# Nanobody design against ferredoxin:thioredoxin reductase

The target, ferredoxin:thioredoxin reductase from unclassified Planctomycetota (possibly one domain of it): MKEAIAGTDSKKRSLDLVEREVRERLEKWVAGTPYRFNPETSIVDTIIRGIAIRKIKAGDEYCPCRVLTGDVKKDARVVCPCVFSRAEIENDGICLCHLFVGPNYKG

The starting nanobody, numbered sequentially like the target: DVQLVESGGGLVQPGGSLRLSCAASESISGIESMAWYRQGPGEQRELVAVIFSLGLEYYADSVKGRFTISRDNAKNMVYLLMSNLRPEDTAVYYCNRNPRGPWGQGTQVTVSS

The predicted pose of the binder on its target:
């Protein structure tokens, strides 16, 4: 009964493991930008957990702050970091979900 | 787009409770996150709480355990239930989905004996 083993493997790919993978990917991305994670670490932790939940439930690392349509092509635009993040940070100092901030953000 | 109107503020004694409301002009089911901010006298506006569409909640350390954010998509409402209020919670409270604004008038909360 192979599905029990696969189901066990899915459950063992716990939220914590997916969170770590998401965090590592975003750390690499942000290091290549003038931006940084929000210094309020508790909201960063919350958002990264939200992205991990979306990867598990919806199949990709979608931003928890964005609406999903169910259309993979349309939703690709909101895989974190979404296509809107750079403009939001440049204009507002912080992206909509509060994950990334610009270099002059004072918290 | 969506118009957001804050209400429910007032004068309350320390230890008291208030529920703030944020009424949206249209459906909020298409809005993934909603937030409450506050600005005290002589202070910068600060993030108080966020509710995400997945049921995740964020609270600033200063209010954690005392404030509860919630949403009612059927009524197009977001709430902030404030309990065990302290004088330092005195501020104008704003709801918004955009950290930059535009900001509404807000609703004044004053905690004083």
């Amino acid at each position: 009964m192979k599905e029990a083993i696969a189901g066990t493997d899915s459950k063992k790919r716990s939220l914590d493991l997916v969170e770590r993978e998401v965090r590592e990917r975003l750390e690499k991305w942000v290091a290549g930008t003038p931006y940084r994670f929000n210094p309020e670490t508790s909201i960063v932790d919350t958002i990264i957990r939200g992205i991990a939940i979306r990867k598990i439930k919806a199949g990709d690392e979608y931003c928890p702050c964005r609406v999903l349509t169910g259309d993979v092509k349309k939703d690709a635009r909101v895989v974190c970091p979404c296509v809107f993040s750079r403009a939001e940070i440049e204009n507002d100092g912080i992206c909509l979900c509060h994950l990334f901030v610009g270099p002059n953000y004072k918290g | 787009d969506v118009q957001l109107v804050e209400s429910g503020g007032g004068l309350v004694q320390p230890g008291g409770s208030l529920r703030l409301s944020c009424a949206a002009s249209e459906s909020i089911s298409g809005i993934e996150s909603m937030a409450w901010y506050r600005q005290g006298p002589g202070e910068q506006r600060e993030l108080v709480a966020v509710i995400f569409s997945l049921g995740l909640e964020y609270y600033a350390d200063s209010v954690k355990g005392r404030f509860t954010i919630s949403r009612d998509n059927a009524k197009n409402m977001v709430y902030l239930l404030m309990s065990n209020l302290r004088p330092e919670d005195t501020a104008v409270y704003y709801c918004n989905r955009n950290p930059r604004g535009p900001w509404g008038q807000g609703t004044q909360v004053t905690v004083s004996s």

All structures and binding effects here are computed predictions, and none is measured.

## Step 1: E32G

The binder's E32, in CDR1, forms a salt bridge with target R54, packs against C65, R66 and V67, and hydrogen-bonds to the V67 backbone. Variant E32G is predicted to be a greatly improved binder and becomes the incumbent.

Glycine only grazes C65 and V67, and binder R100 loses its salt bridge to target D92. However, binder S33 gains a backbone hydrogen bond with target C65, and framework Y37 packs on target H98. Removing the side chain may let CDR1 settle against the target loop.

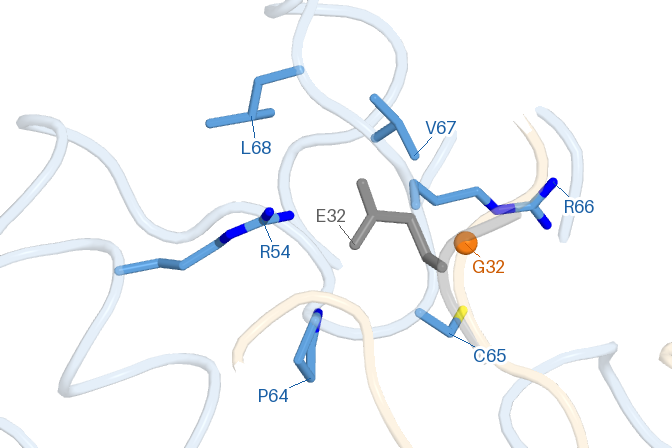
E32G near target R54 and P64 to L68, with the old side chain gray, the new one orange and target residues blue. In every panel, a dashed line is a polar contact in that particular model; only those that persist from model to model count as bonds in the text.

## Step 2: I31L and S53G

Binder I31 brushes target C65 and V67, while S53, in CDR2, hydrogen-bonds to the backbone of target P64 and R66. Per the model, the pair probably lowers affinity, so the incumbent stays.

L31 grazes only V67, and G53 keeps just the main-chain bond to P64. Losing the serine hydroxyl is a plausible cost, though I31L may contribute.

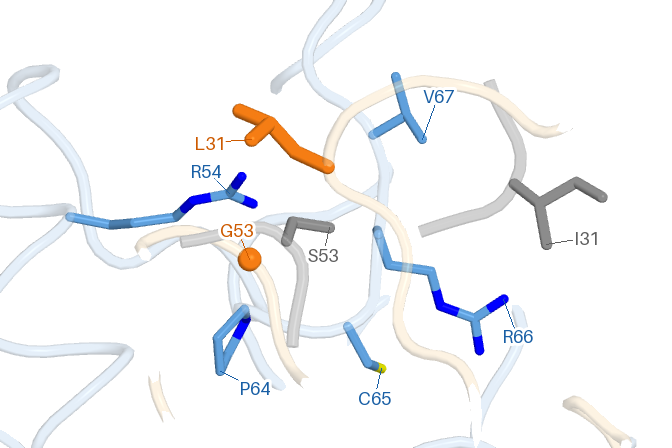
S53G and I31L beside target R54 and P64 to V67.

## Step 3: E57D and R97S

Binder E57 barely reaches target T46, and R97, in CDR3, lies near the like-charged target R66. The variant's predicted interaction loses strength against the incumbent.

D57 forms a salt bridge with target K2, S97 grazes target L96, and binder R100 regains its bridge to D92. But binder S33 and S53 lose their main-chain bonds to target C65 and P64. The new charge pairs apparently cannot make up for a loosened hold on that loop.

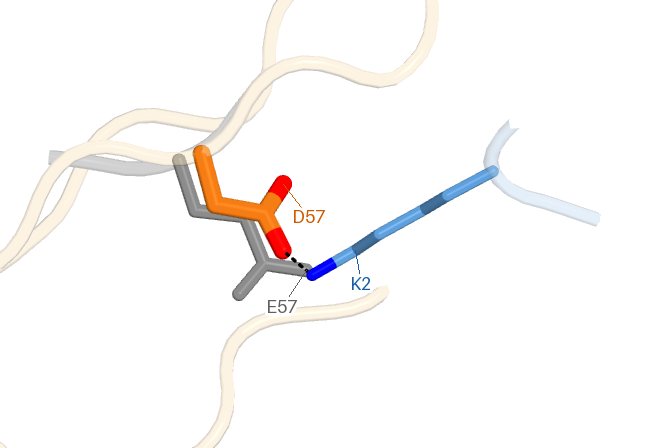
E57D with target K2.

## Step 4: S29R and S33G

In CDR1, S29 skims target V67, while S33 packs on target C65 and bonds to its backbone. This variant is predicted to be a severely compromised binder.

No reliable bound arrangement emerges. S33 has more contact to lose, but this pair alone cannot separate the mutations.

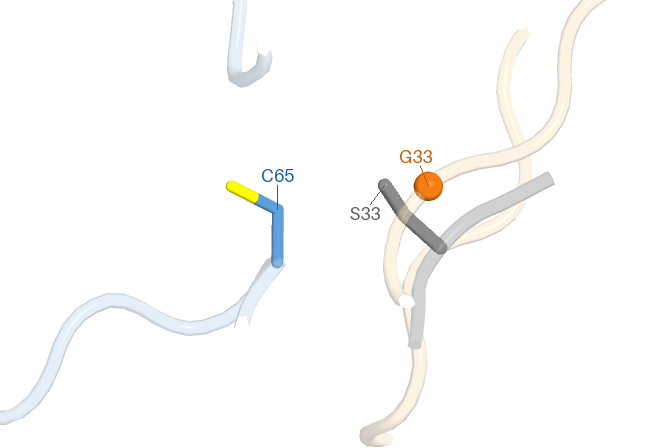
S33G at target C65.

## Step 5: I31T and S53Y

Binder I31 lightly touches target C65 and V67, and S53 bonds to the backbone of P64 and R66. According to the model, these mutations probably lower affinity sharply.

T31 grazes V67. Y53 keeps the main-chain bond to P64 and packs on target R54, but the serine's other bonds disappear and binder L54 leaves target G50. The ring may be too bulky here, although position 31 has also changed.

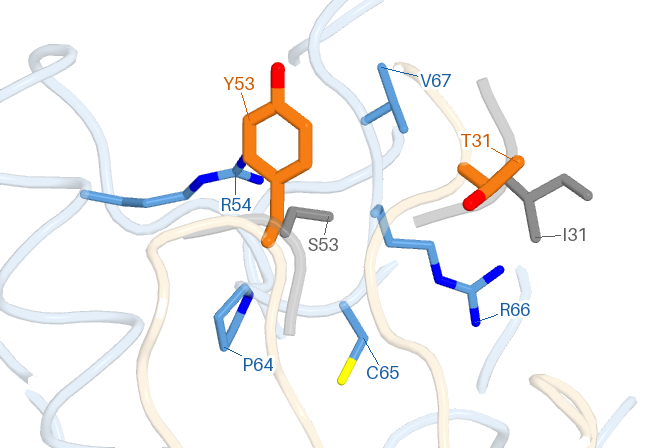
S53Y and I31T beside target R54 and P64 to V67.

## Step 6: S33G

Binder S33, which packs against and hydrogen-bonds with target C65, now changes alone. The modelled interaction loses much of the incumbent's strength.

Again no pose can be trusted, so S33G is enough to account for step 4. Glycine could still make a backbone bond, which suggests that serine supplies necessary packing or restrains the loop.

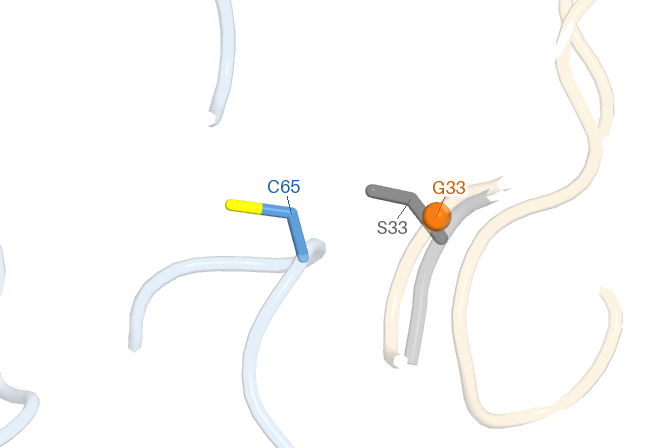
S33G alone, with target C65.

## Step 7: G30F and F52W

Binder G30 barely meets target V67, whereas F52, in CDR2, packs on target T46, I47, P64 and C65. The variant is predicted to be a far poorer binder.

F30 still only grazes V67. W52 reaches target I43 and bonds to the backbone of target C97, but leaves P64. Binder S33 trades its hold on C65 for a bond to the target L96 backbone, and Y37 loses its bond to target H98. The larger ring probably displaces its neighbors.

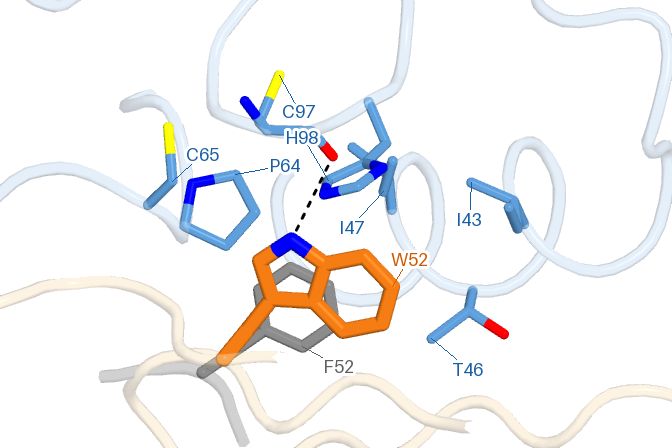
F52W among target I43, T46, I47, P64, C65, C97 and H98.

## Step 8: R97P

Binder R97 sits close to target R66, another positive charge. Per the model, R97P probably leaves affinity about unchanged, and the incumbent is retained.

Proline grazes target L96 and removes the charge, but the S33 backbone bond to target C65 is lost. The two effects may cancel. Evidently, losing that bond is not always costly.

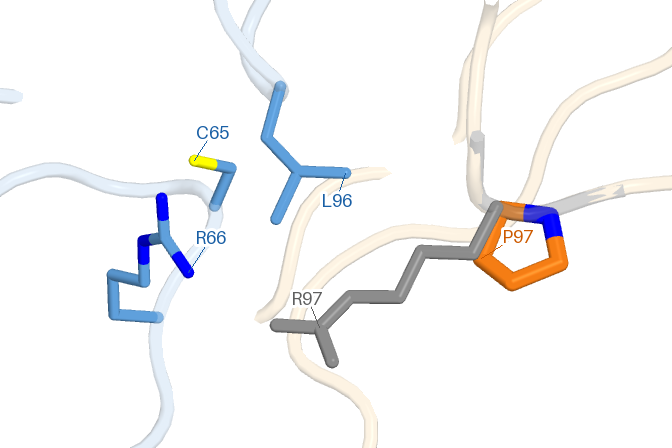
R97P near target C65, R66 and L96.

## Step 9: G30F and L54Q

Binder G30 skims target V67, and L54, in CDR2, packs on the target helix at G50, I53 and R54. The predicted interaction roughly keeps the incumbent's strength, and neither mutation is carried forward.

F30 grazes V67, Q54 barely touches R54, and binder Y58 gains packing on target T46. The leucine's packing seems dispensable. G30F is tolerated here, which points toward F52W as the problem in step 7.

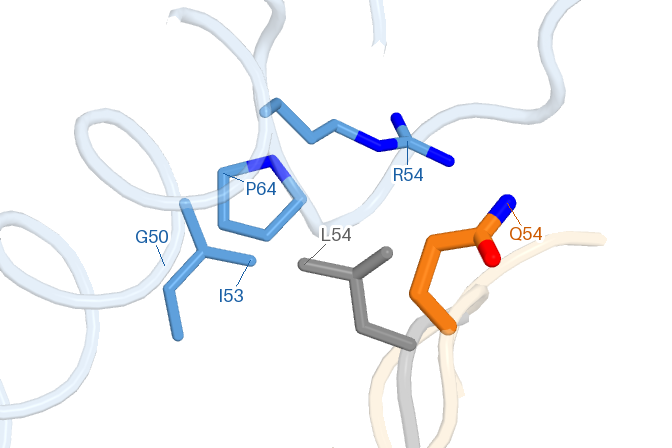
L54Q with target G50, I53, R54 and P64.

## Step 10: S29M and R97L

Binder S29 brushes target V67, and R97 lies near target R66. This variant is expected to be a weaker binder than the incumbent.

M29 and L97 only graze target V67 and L96, respectively. Binder S53 gains a hydrogen bond to target R54, but binder L54 leaves I53 and the S33 bond to C65 disappears. That bond vanishes with each replacement of R97, including the neutral proline, so its loss does not fully explain the decline.

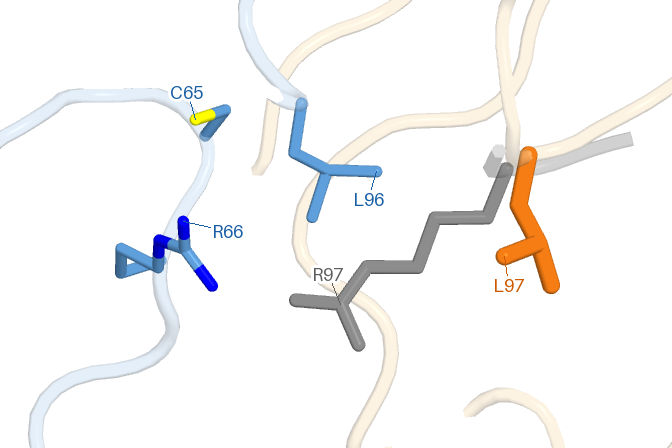
R97L near target C65, R66 and L96.

## Step 11: F52L and S53V

Binder F52 packs on target T46, I47, P64 and C65, and S53 bonds to the backbone of P64 and R66. Per the model, the pair probably boosts affinity, and this variant becomes the incumbent.

L52 packs on I47 and P64. V53 keeps the main-chain bond to P64 and packs along P64, C65 and R66. Binder L56 gains target R49, while binder L54 leaves the helix. Compact hydrophobic side chains may fit this loop more closely, with valine replacing hydroxyl bonds by packing that glycine cannot offer. Neither mutation can be credited alone.

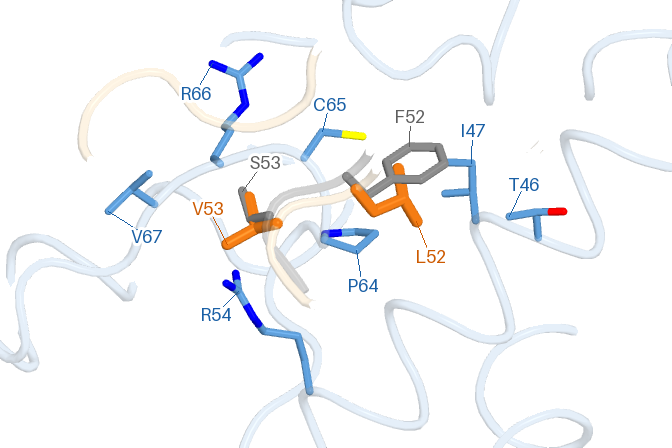
S53V and F52L among target T46, I47, R54 and P64 to V67.

## Step 12: V53E and R100N

Binder V53 lies along target P64 to R66 and bonds to the P64 backbone, while R100, in CDR3, packs on target D92. The computed interaction loses strength against the incumbent.

N100 still packs on D92 and adds a bond to the target I94 backbone. E53 gives up both the packing and the backbone bond, merely grazing R54, P64 and V67. The glutamate is the likelier culprit, forming no salt bridge despite nearby arginines.

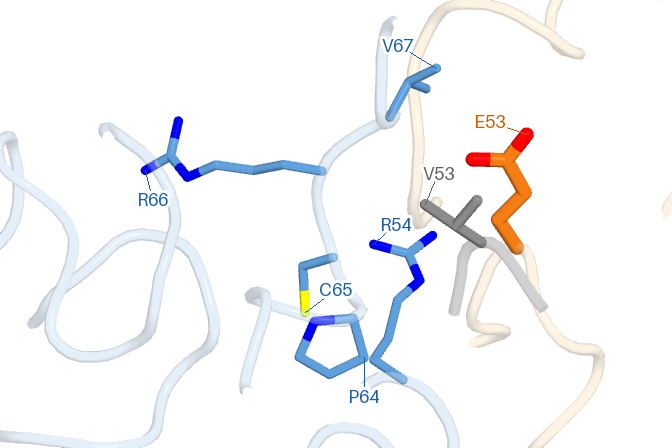
V53E beside target R54 and P64 to V67.

## Step 13: L52K and L56I

Binder L52 packs on target I47 and P64, and L56 on target R49 and I53. The variant is predicted to be a badly compromised binder.

The model finds no dependable pose. Placing a lysine charge against nonpolar I47 and P64 is a likely cause, though L56I may share the blame.

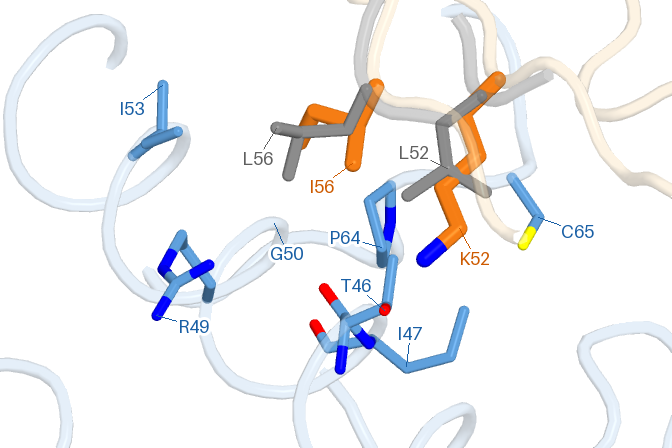
L52K and L56I laid onto the earlier design's pose, near target T46, I47, R49, G50, I53, P64 and C65.

## Step 14: L56M and E57D

Binder L56 rests on target R49 and I53, and E57 skims target T46. In the model, these mutations probably lower affinity.

M56 extends its packing to T46 and G50, while D57 still barely touches T46. Other CDR2 contacts shift, and binder V53 and Y37 lose packing on target P64 and H98, respectively. Extra helix contact may come at the expense of the loops, but E57D, also present in step 3, could be responsible.

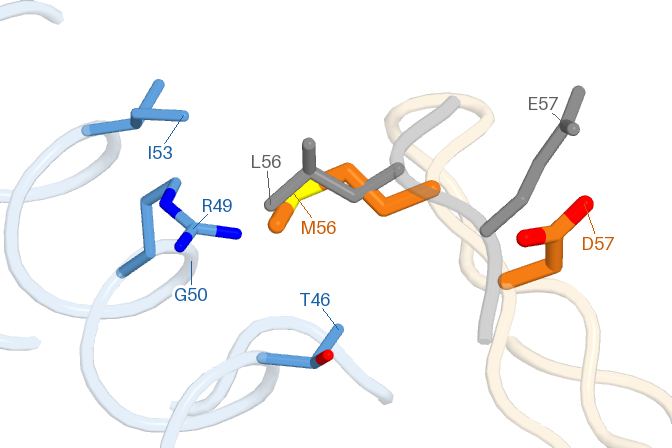
L56M and E57D along target T46, R49, G50 and I53.

## Step 15: G30S

Binder G30 makes only glancing contact with target V67. The predicted interaction keeps about the same strength, so the incumbent stands.

Serine also just grazes V67, as phenylalanine does. This position probably lies too near the interface's edge to matter much.

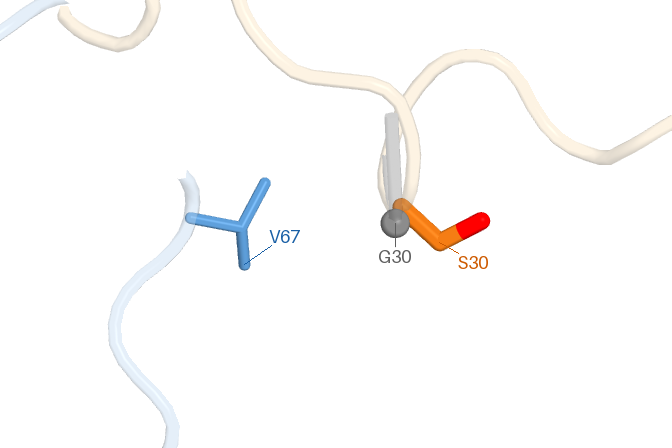
G30S with target V67.

## Step 16: V50M and R100Q

Binder V50, in CDR2, barely reaches target I43, and R100 packs on target D92. The variant is predicted to be an improved binder and replaces the incumbent.

M50 packs on target H98, joining framework Y37 and L47. Q100 keeps the D92 packing and adds a hydrogen bond to its backbone. Methionine's reach and glutamine's amide may both help, but their contributions are not separated.

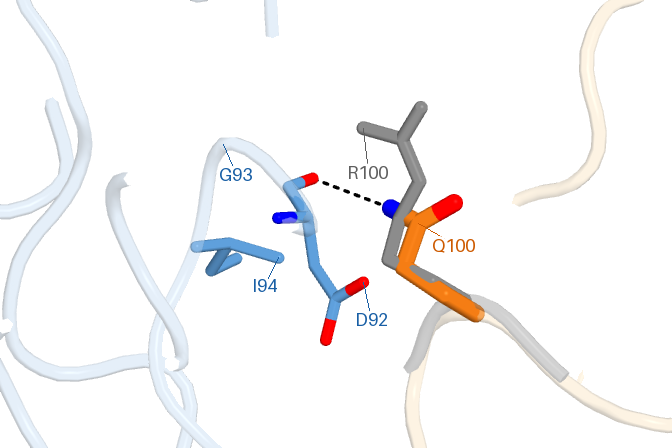
R100Q with target D92, G93 and I94.

## What the target wants

The best design carries E32G, V50M, F52L, S53V and R100Q. It has a confidently modelled interface and is predicted to bind far better than the start.

Its sequence: DVQLVESGGGLVQPGGSLRLSCAASESISGIGSMAWYRQGPGEQRELVAMILVLGLEYYADSVKGRFTISRDNAKNMVYLLMSNLRPEDTAVYYCNRNPQGPWGQGTQVTVSS

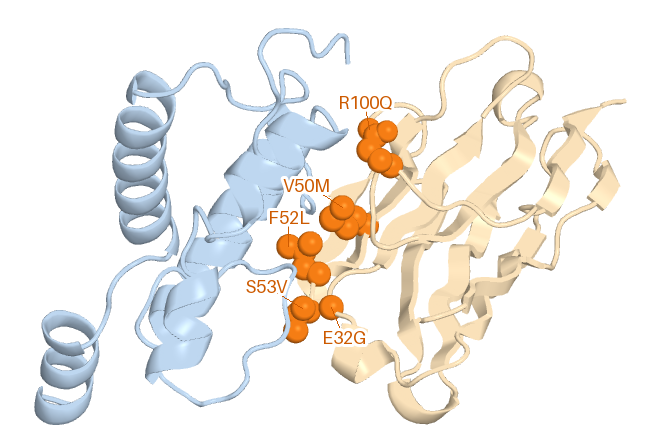
The final complex, with the target pale blue, the binder pale orange and side chains that differ from the start as orange spheres.

The predictions favor a close fit to the target's P64 to R66 loop. On the binder, that means glycine at 32, serine at 33, and the compact hydrophobic pair L52 and V53, with 33 and 53 making backbone hydrogen bonds.

Around target H98, they favor Y37 for its hydrogen bond and L47, M50 and P99 for nonpolar packing. P99 also covers target I94 and L96, and a neutral amide at 100 suits the D92 backbone. L56 and Y58 rest on the target helix, while positions 30 and 54 appear tolerant.

The predictions argue against glycine at 33. Less certainly, since these come in pairs, they disfavor tryptophan or lysine at 52 and glycine, tyrosine or glutamate at 53. Neither adding salt bridges nor removing the like charge at binder R97 brings a predicted gain in these variants, so fit to the loop deserves priority over charge pairing.